The surface that the binder covers is mostly helical, rich in lysine and glutamate, and bordered by loops. It belongs to the CarD-like/TRCF RNAP-interacting domain-containing protein of Intestinibaculum porci.

The target sequence, possibly one domain of that protein, is: MLEPGSYIVYKQQVCKVKGIIEKYYHDKDYYYLVPLTNEKLKIMLPVDQVGQTRALMSKDQAYDLVDHIGSIAPLEIHARNMKESYQALFESDDPENLVKIIKTTYMRTQDRIALNKKVTASDETYFEKAENYLFSELSVVLDMDFEEVRDLFRKKATKK

The starting design is a 93-residue minibinder: QSELDELADDFGIDPSQKYDENEHFGRKLAKKTAQNILSSDISKLSVEQLKLLIGLLKDFLKKSKGYPERMKYFTEAIAVLEKLVEKKEREAQ

A model of the two together, with the target as the first chain:
Amino acid sequence: MLEPGSYIVYKQQVCKVKGIIEKYYHDKDYYYLVPLTNEKLKIMLPVDQVGQTRALMSKDQAYDLVDHIGSIAPLEIHARNMKESYQALFESDDPENLVKIIKTTYMRTQDRIALNKKVTASDETYFEKAENYLFSELSVVLDMDFEEVRDLFRKKATKK
Amino acid sequence: QSELDELADDFGIDPSQKYDENEHFGRKLAKKTAQNILSSDISKLSVEQLKLLIGLLKDFLKKSKGYPERMKYFTEAIAVLEKLVEKKEREAQ
């Protein structure tokens, strides 16, 4: 049972639970969820589908992740169809895999800039998506704003 | 097709790219694709290269049927490229 005012992850997005709307559709109760990144979006989740949500990581888990960002290896950059690899990592719902996406897309982007080439649409999309989702979760858990989390991430990613 | 692959890569475009049925992400991909082309110095491209890009964008447009904002980005980019082709063909006379 999700409590109003709490935070959960639904389809990889951090959402605030605004409440329960009784008998919203087909005589079933629904959770009213609002993604942190788009307060104008309303998500109605049937209460009996609460298993599609997860709790945010614990504060200890967040600190542990941050401390080893630098040691998380990017994907090997030799595969043509990187989109499928990114999507698989993204759907794993594992914060370390979001770090892997961010580092991989960043490295590929820097390599392309050095070759005077445009950033790929896929790399840009998954970079933004992975940062958005990971940093939103860390911002809630660590009580930091998004930009502070991003700066912390970048500091830790350049170590080692 | 290898010429198209190399040209598209310079613009960060995968010619086999499938657009997401989720309109939010599909729209972002379409926008970035168009912006990568139009923000470049395309006046230096040959007529043949411009026509390859036009063909690619027309294929993306066809695959975007039913998604008016995606179609808009591709249609606008195609129009710009086609005008440039016409200009270059006039200048070659």
């Amino acid at each position: 049972m999700l409590e109003p005012g709490s935070y959960i992850v639904y389809k990889q997005q951090v959402c605030k639970v605004k409440g329960i709307i009784e008998k919203y559709y087909h005589d079933k109760d629904y959770y009213y969820l609002v993604p942190l990144t788009n307060e104008k979006l309303k998500i109605m989740l049937p209460v009996d589908q609460v298993g599609q949500t997860r709790a945010l990581m614990s504060k200890d888990q967040a600190y542990d992740l941050v401390d080893h960002i630098g040691s998380i290896a990017p994907l090997e950059i030799h595969a043509r169809n990187m989109k499928e690899s990114y999507q698989a990592l993204f759907e794993s719902d594992d914060p370390e895999n979001l770090v892997k996406i961010i580092k991989t897309t960043y490295m590929r982007t820097q390599d392309r800039i050095a070759l005077n080439k445009k950033v790929t649409a896929s790399d840009e999309t998954y970079f933004e998506k992975a940062e958005n989702y990971l940093f939103s979760e860390l911002s809630v858990v660590l009580d930091m704003d998004f930009e502070e989390v991003r700066d912390l991430f970048r500091k830790k990613a350049t170590k080692k | 097709q290898s010429e198209l692959d190399e040209l598209a890569d310079d613009f960060g475009i995968d010619p086999s790219q499938k657009y997401d049925e989720n309109e939010h992400f599909g729209r972002k991909l379409a926008k970035k694709t168009a912006q990568n082309i139009l923000s470049s110095d395309i006046s230096k491209l040959s007529v043949e290269q411009l026509k390859l890009l036009i063909g690619l964008l027309k294929d993306f447009l066809k695959k975007s049927k039913g998604y008016p904002e995606r179609m808009k980005y591709f249609t606008e980019a195609i129009a710009v490229l086609e005008k440039l082709v016409e200009k270059k063909e006039r200048e070659a006379q």

Each step makes substitutions in the baseline, meaning the best binder so far. All structures, and all verdicts on whether binding rises, falls or holds, are computed rather than measured.

Is the interaction likely to be reinforced by F11V/G12A/S40P, in the binder's first helix and loops? The starting design has no reliable placement on the target, so its contacts are unknown. No, it is likely undermined. The variant cannot be placed either, leaving the cause open.

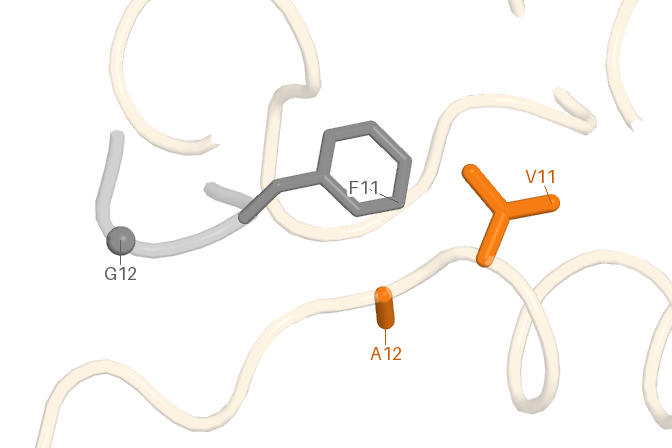
G12A and F11V, with the old binder overlaid on the new pose, old side chains gray and new ones orange; target residues, otherwise blue, are too distant to appear. Here and below, any dashes link polar atoms that lie close in one sampled model; the text counts only contacts that most of the models share.

Is D10G/F11I/L29K likely to make the binder stickier? It removes a charge and an aromatic ring from helix 1 and adds a charge to helix 2. No, it is likely less sticky, and there is no dependable model of the complex to say why.

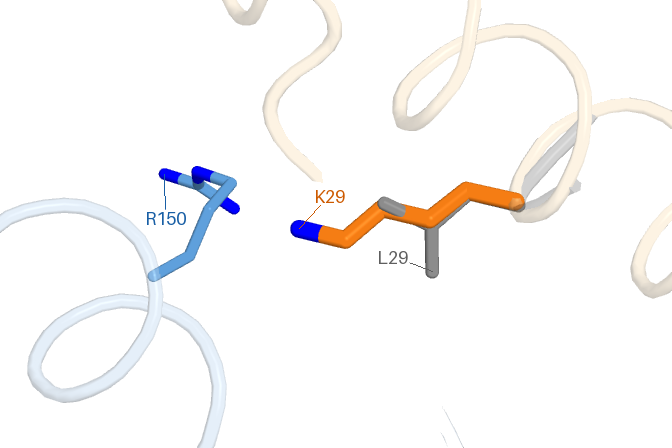
L29K and target R150, with the old binder overlaid on the new pose.

Which is predicted to bind more strongly, the baseline or F11D, with an acid replacing the helix 1 ring? The baseline is predicted to be stronger. Aspartate is a poor helix former, which may matter, but neither binder has trustworthy contacts.

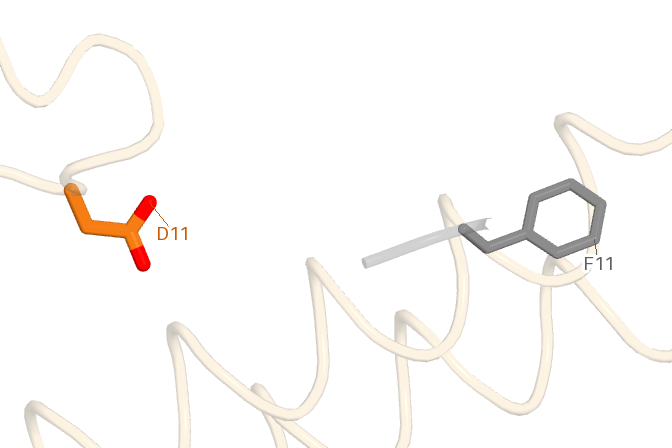
F11D, with the old binder overlaid on the new pose and no target residue in range.

Could you tell me whether F25Q/L29T/S39L loses or gains predicted affinity? Along helix 2, it makes two hydrophobic positions polar and a polar one hydrophobic. It loses predicted affinity. Its placement stays uncertain, and no single substitution can be blamed.

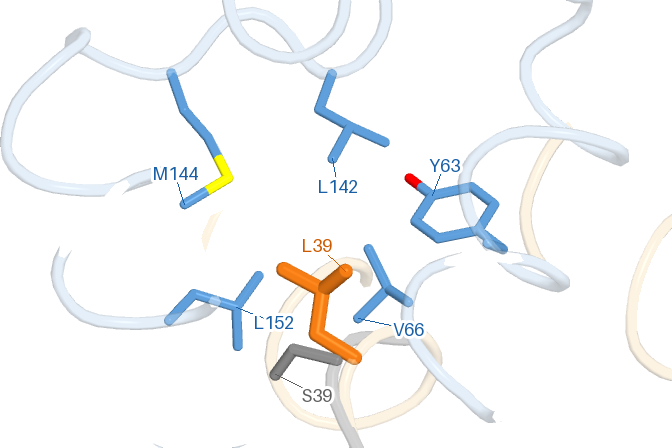
S39L near target Y63, V66, L142, M144 and L152, with the old binder overlaid on the new pose.

With G12F/F25W/N36E, which enlarges a loop residue and adds bulk and an acid to helix 2, is the binder expected to become less sticky? Yes, it is predicted to be less sticky. Again, no credible binding mode emerges to explain the result.

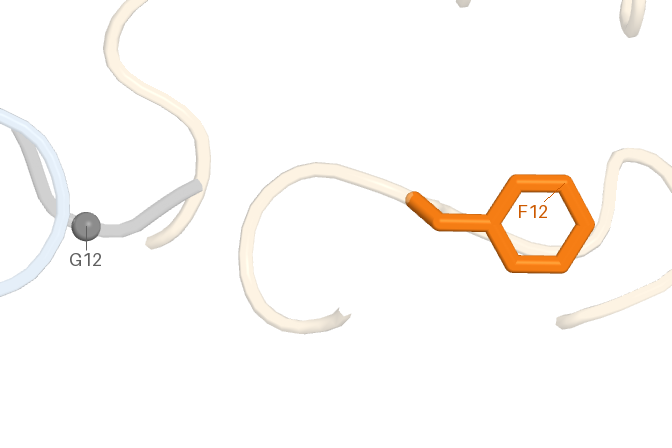
G12F, with the old binder overlaid on the new pose and no target residue nearby.

What would you expect from S39W, which swaps a small helix 2 hydroxyl for a bulky ring? Expect weaker binding. The variant's contacts are too uncertain to supply a reason, and the starting design remains the baseline.

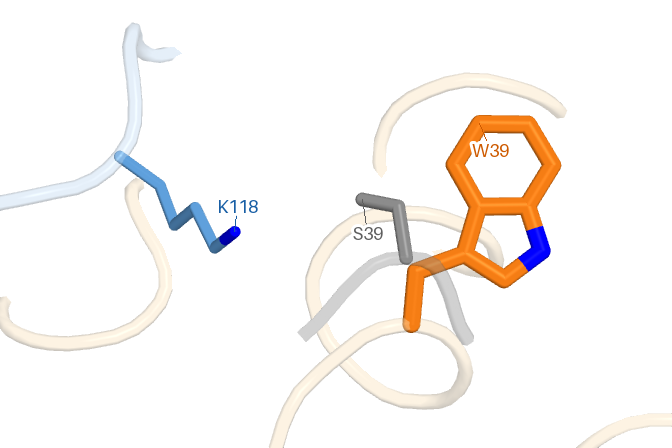
S39W with target K118.

Is the interaction likely to be reinforced by K32H, replacing a helix 2 lysine whose partners are unknown? Yes, it is likely reinforced, and K32H is carried forward. The binder now takes a credible position, with its H32 resting against target A121 and E124. The compact ring may fit against that helix better than a flexible lysine does.

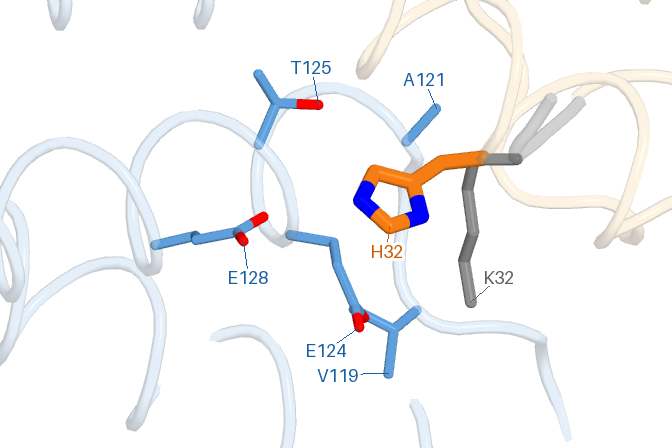
K32H with target V119, A121, E124, T125 and E128.

Is F11Q/G12L/S16Q/E21M likely to make the binder stickier? Binder F11 grazes target K118, binder G12 makes a backbone-to-backbone hydrogen bond with target A121, and the other two have no lasting contact. No, it is likely far less sticky, and can no longer be placed reliably. Leucine may disrupt the close backbone approach that glycine allows, though that substitution is not tested alone.

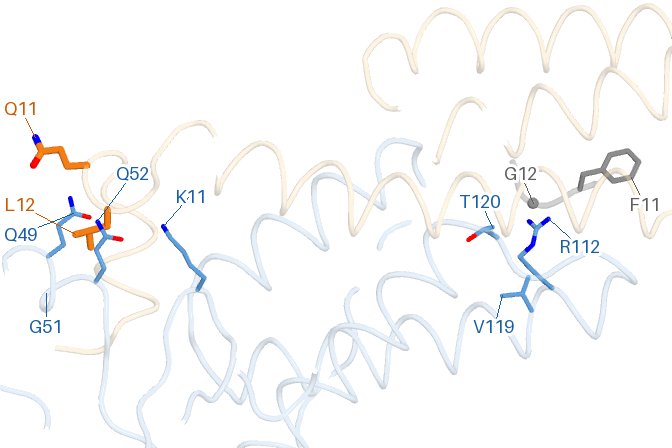
G12L and F11Q overlaid on the earlier pose, with target residues including R112, V119 and T120.

Which is expected to bind more strongly, Y19Q/H24E/H32R/S39T or the baseline? Binder Y19 and H24 lack steady partners, while its H32 lies against target A121 and E124 and its S39 brushes target K118. The variant is predicted to be far stronger and becomes the baseline.

Binder R32 keeps the histidine's packing and adds salt bridges to target E124 and E128 and a hydrogen bond to target T125. Binder Q19 stays free, and its E24 and T39 only skim target N38 and K118, respectively. Elsewhere, binder D20 switches its salt bridge from target K83 to K129, binder N22 hydrogen-bonds to target Y133, and binder F25 meets target E128, while binder D10 loses a backbone bond to target K118. Arginine's broad charged tip can engage neighboring acids together, which may explain why it seems to suit a site where lysine does not. Still, the gain belongs to the whole set.

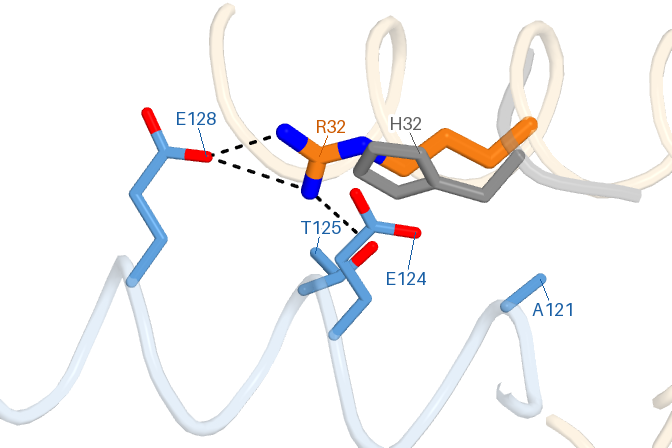
H32R with target A121, E124, T125 and E128.

Does K18P/I42L/K62E lose or gain predicted affinity? Binder K18 leans on target K83 and forms a salt bridge with target E84, whereas binder I42 and K62 make no sustained contact. It gains predicted affinity, and all three substitutions are kept. Binder P18 still lies against target K83, without the salt bridge, and the other two remain unengaged. Proline may stiffen the loop in a useful shape, but its contribution is not isolated.

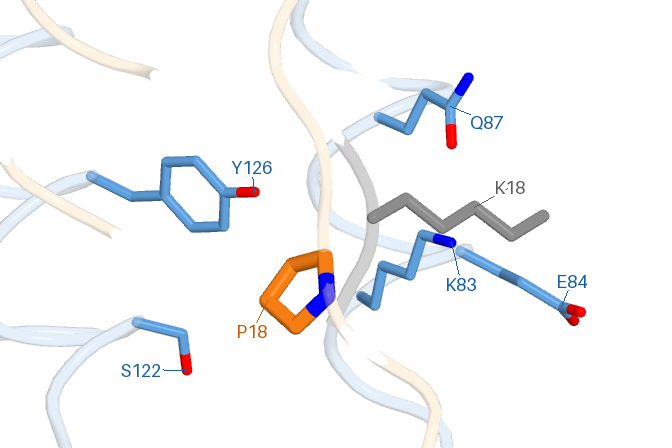
K18P with target K83, E84, Q87, S122 and Y126.

With S16D, at a loop serine that just reaches target K83, is the binder expected to become less sticky? No, it is modelled as about equally sticky, so the baseline stands. Binder D16 gains packing, a salt bridge and a backbone hydrogen bond with target K83. These bring no clear benefit, perhaps because pairing exposed charges only repays the cost of displacing their water.

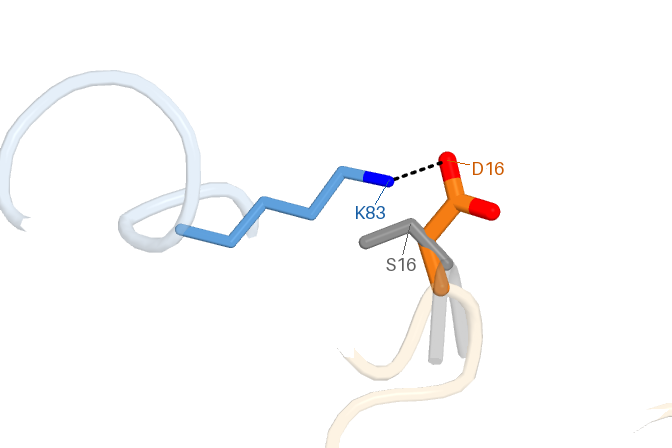
S16D with target K83.

What would you expect from F25E, at a helix 2 ring that lies across target T125, E128, K129 and N132? Expect much weaker binding. The binder shifts, and its E25 only grazes target T125. Binder G12, P18 and D20 lose their respective contacts with target A121, K83 and K129, while binder D10 and D20 return to target K118 and K83. Glutamate probably cannot replace the ring's broad packing against the carbon portions of these side chains, and target E128 may repel it.

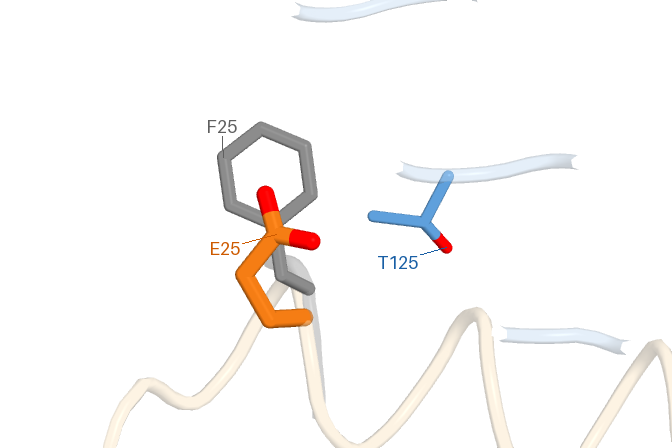
F25E and target T125, with the old binder overlaid on the new pose.

Is the interaction likely to be reinforced by P18E, at the loop proline resting on target K83? No, it is likely undermined severely. Despite their opposite charges, binder E18 hardly meets target K83. Binder N22 also loses a hydrogen bond to target Q13, and binder E24 moves away from the like charge of target E128. The loop may loosen without proline, or the new acid may be repelled by target E84.

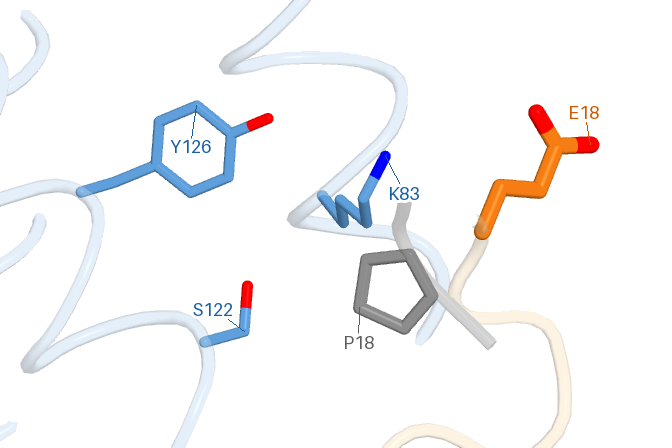
P18E with target K83, S122 and Y126.

Is F11Y/P18V/N36E/S40M likely to make the binder stickier? Binder F11 and S40 brush target K118, binder P18 rests on target K83, and binder N36 lies against target K118 while hydrogen-bonding to the backbone of target V119. No, it is likely far less sticky, with no dependable placement. Losing the proline's rigidity or the asparagine's hydrogen bond could contribute, but the effects cannot be separated.

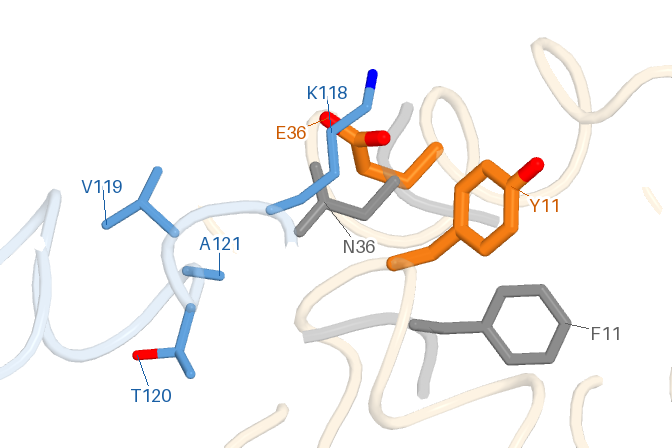
N36E and F11Y with target K118, V119, T120 and A121.

Which is predicted to bind more strongly, D5E/Q19W/F25M/L29F or the baseline? Binder D5 contacts target R80, and binder Q19 skims target K83. In helix 2, F25 covers target T125, E128, K129 and N132, and L29 covers target A121, S122 and T125. The baseline is predicted to be far stronger. The variant shifts, none of its new residues holds a steady contact, and its G12, P18 and D20 lose their links to target A121, K83 and K129. Positions 25 and 29 stay hydrophobic, hinting that shape matters too, although the other substitutions may share the blame.

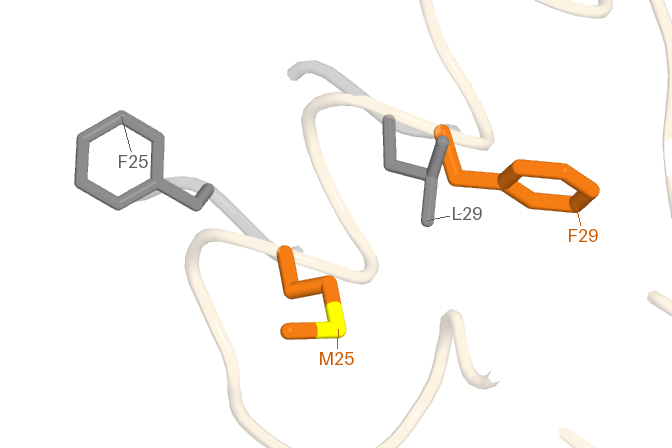
F25M and L29F, with the old binder overlaid on the new pose and no target residue close enough to show.

Could you say whether F11V/G12A/D20W/F25K loses or gains predicted affinity? Binder F11 grazes target K118, binder G12 bonds to the backbone of target A121, and binder D20 pairs with target K129, part of the patch under binder F25. It loses a great deal of predicted affinity, and its position becomes uncertain. Removing the acid and putting lysine near target K129 may turn attraction into repulsion, one of several possible causes.

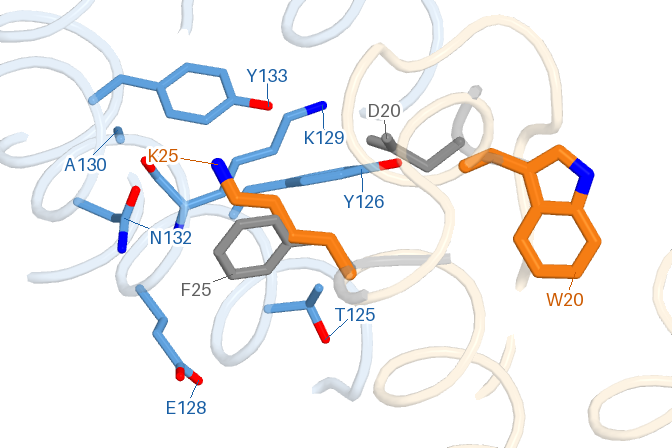
F25K and D20W overlaid on the earlier pose, with target residues including T125, E128, K129 and N132.

What would you expect from P18L/L29A/T39S/S40T? Binder P18 meets target K83, and binder L29 sits on target A121, S122 and T125. Binder T39 hydrogen-bonds to target K118, which binder S40 lightly touches. Expect much weaker binding. Binder S39 and T40 preserve their predecessors' contacts, but its L18 disengages and its A29 scarcely reaches target A121. The binder shifts, turning its D20 and F25 toward target K83 and losing bonds to target A121, K129 and Q13. Lost packing at positions 18 and 29 is therefore the more plausible cause.

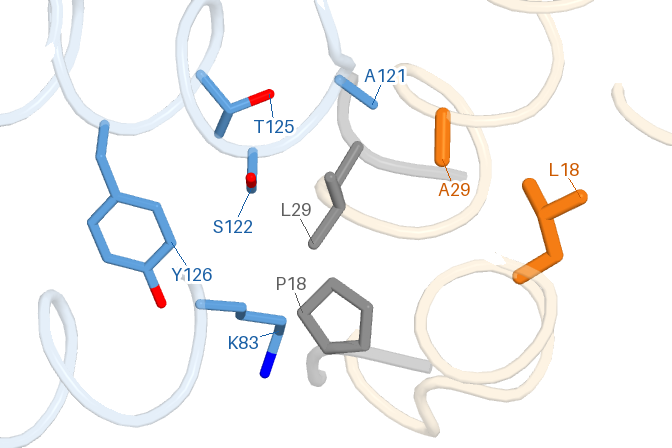
L29A and P18L with target K83, A121, S122, T125 and Y126.

The best design overall comes from the tenth step and differs from the start by K18P/Y19Q/H24E/K32R/S39T/I42L/K62E. It is predicted to bind far better than the start, through a confidently modelled interface.

Its sequence is: QSELDELADDFGIDPSQPQDENEEFGRKLAKRTAQNILTSDLSKLSVEQLKLLIGLLKDFLEKSKGYPERMKYFTEAIAVLEKLVEKKEREAQ

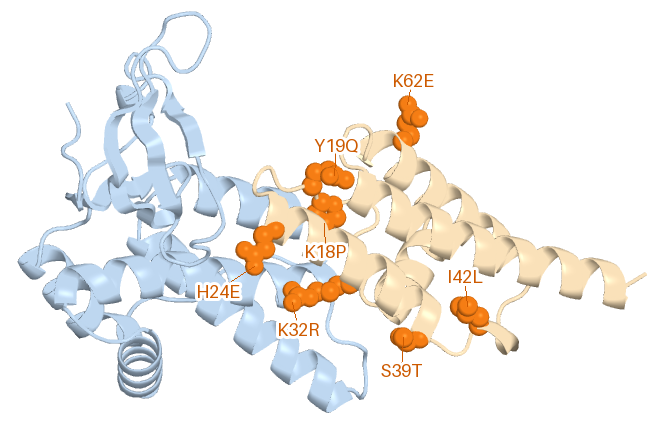
The whole final complex, with the target pale blue, the binder pale orange and side chains that differ from the start as orange spheres.

The predictions favor a binder whose second helix lies along the target helix from A121 to Y133. That calls for an aromatic ring at binder position 25, a leucine-sized hydrophobe at 29, and arginine at 32 to engage target E124 and E128, the latter also paired with binder K28. Single substitutions show that positions 25 and 32 matter, while the cases for leucine and for arginine itself rest on combined changes. Farther along, polar binder N36 and T39 hydrogen-bond to the target loop at V119 and K118.

Around this center, the models favor proline at binder position 18, glycine at 12 for backbone pairing, and asparagine at 22 to reach target Q13 and Y133. Acids meet the basic rim: binder D5 at target R80, binder D9 at target R112 and K117, and binder D20 at target K129.

They argue against acids at binder positions 11, 18 and 25, tryptophan at 39 and, more tentatively, any of the replacements tried for binder G12 or L29. An extra salt bridge at the edge, as at binder position 16, need not improve predicted binding, and preserving the central packing and the loop's shape appears to matter more.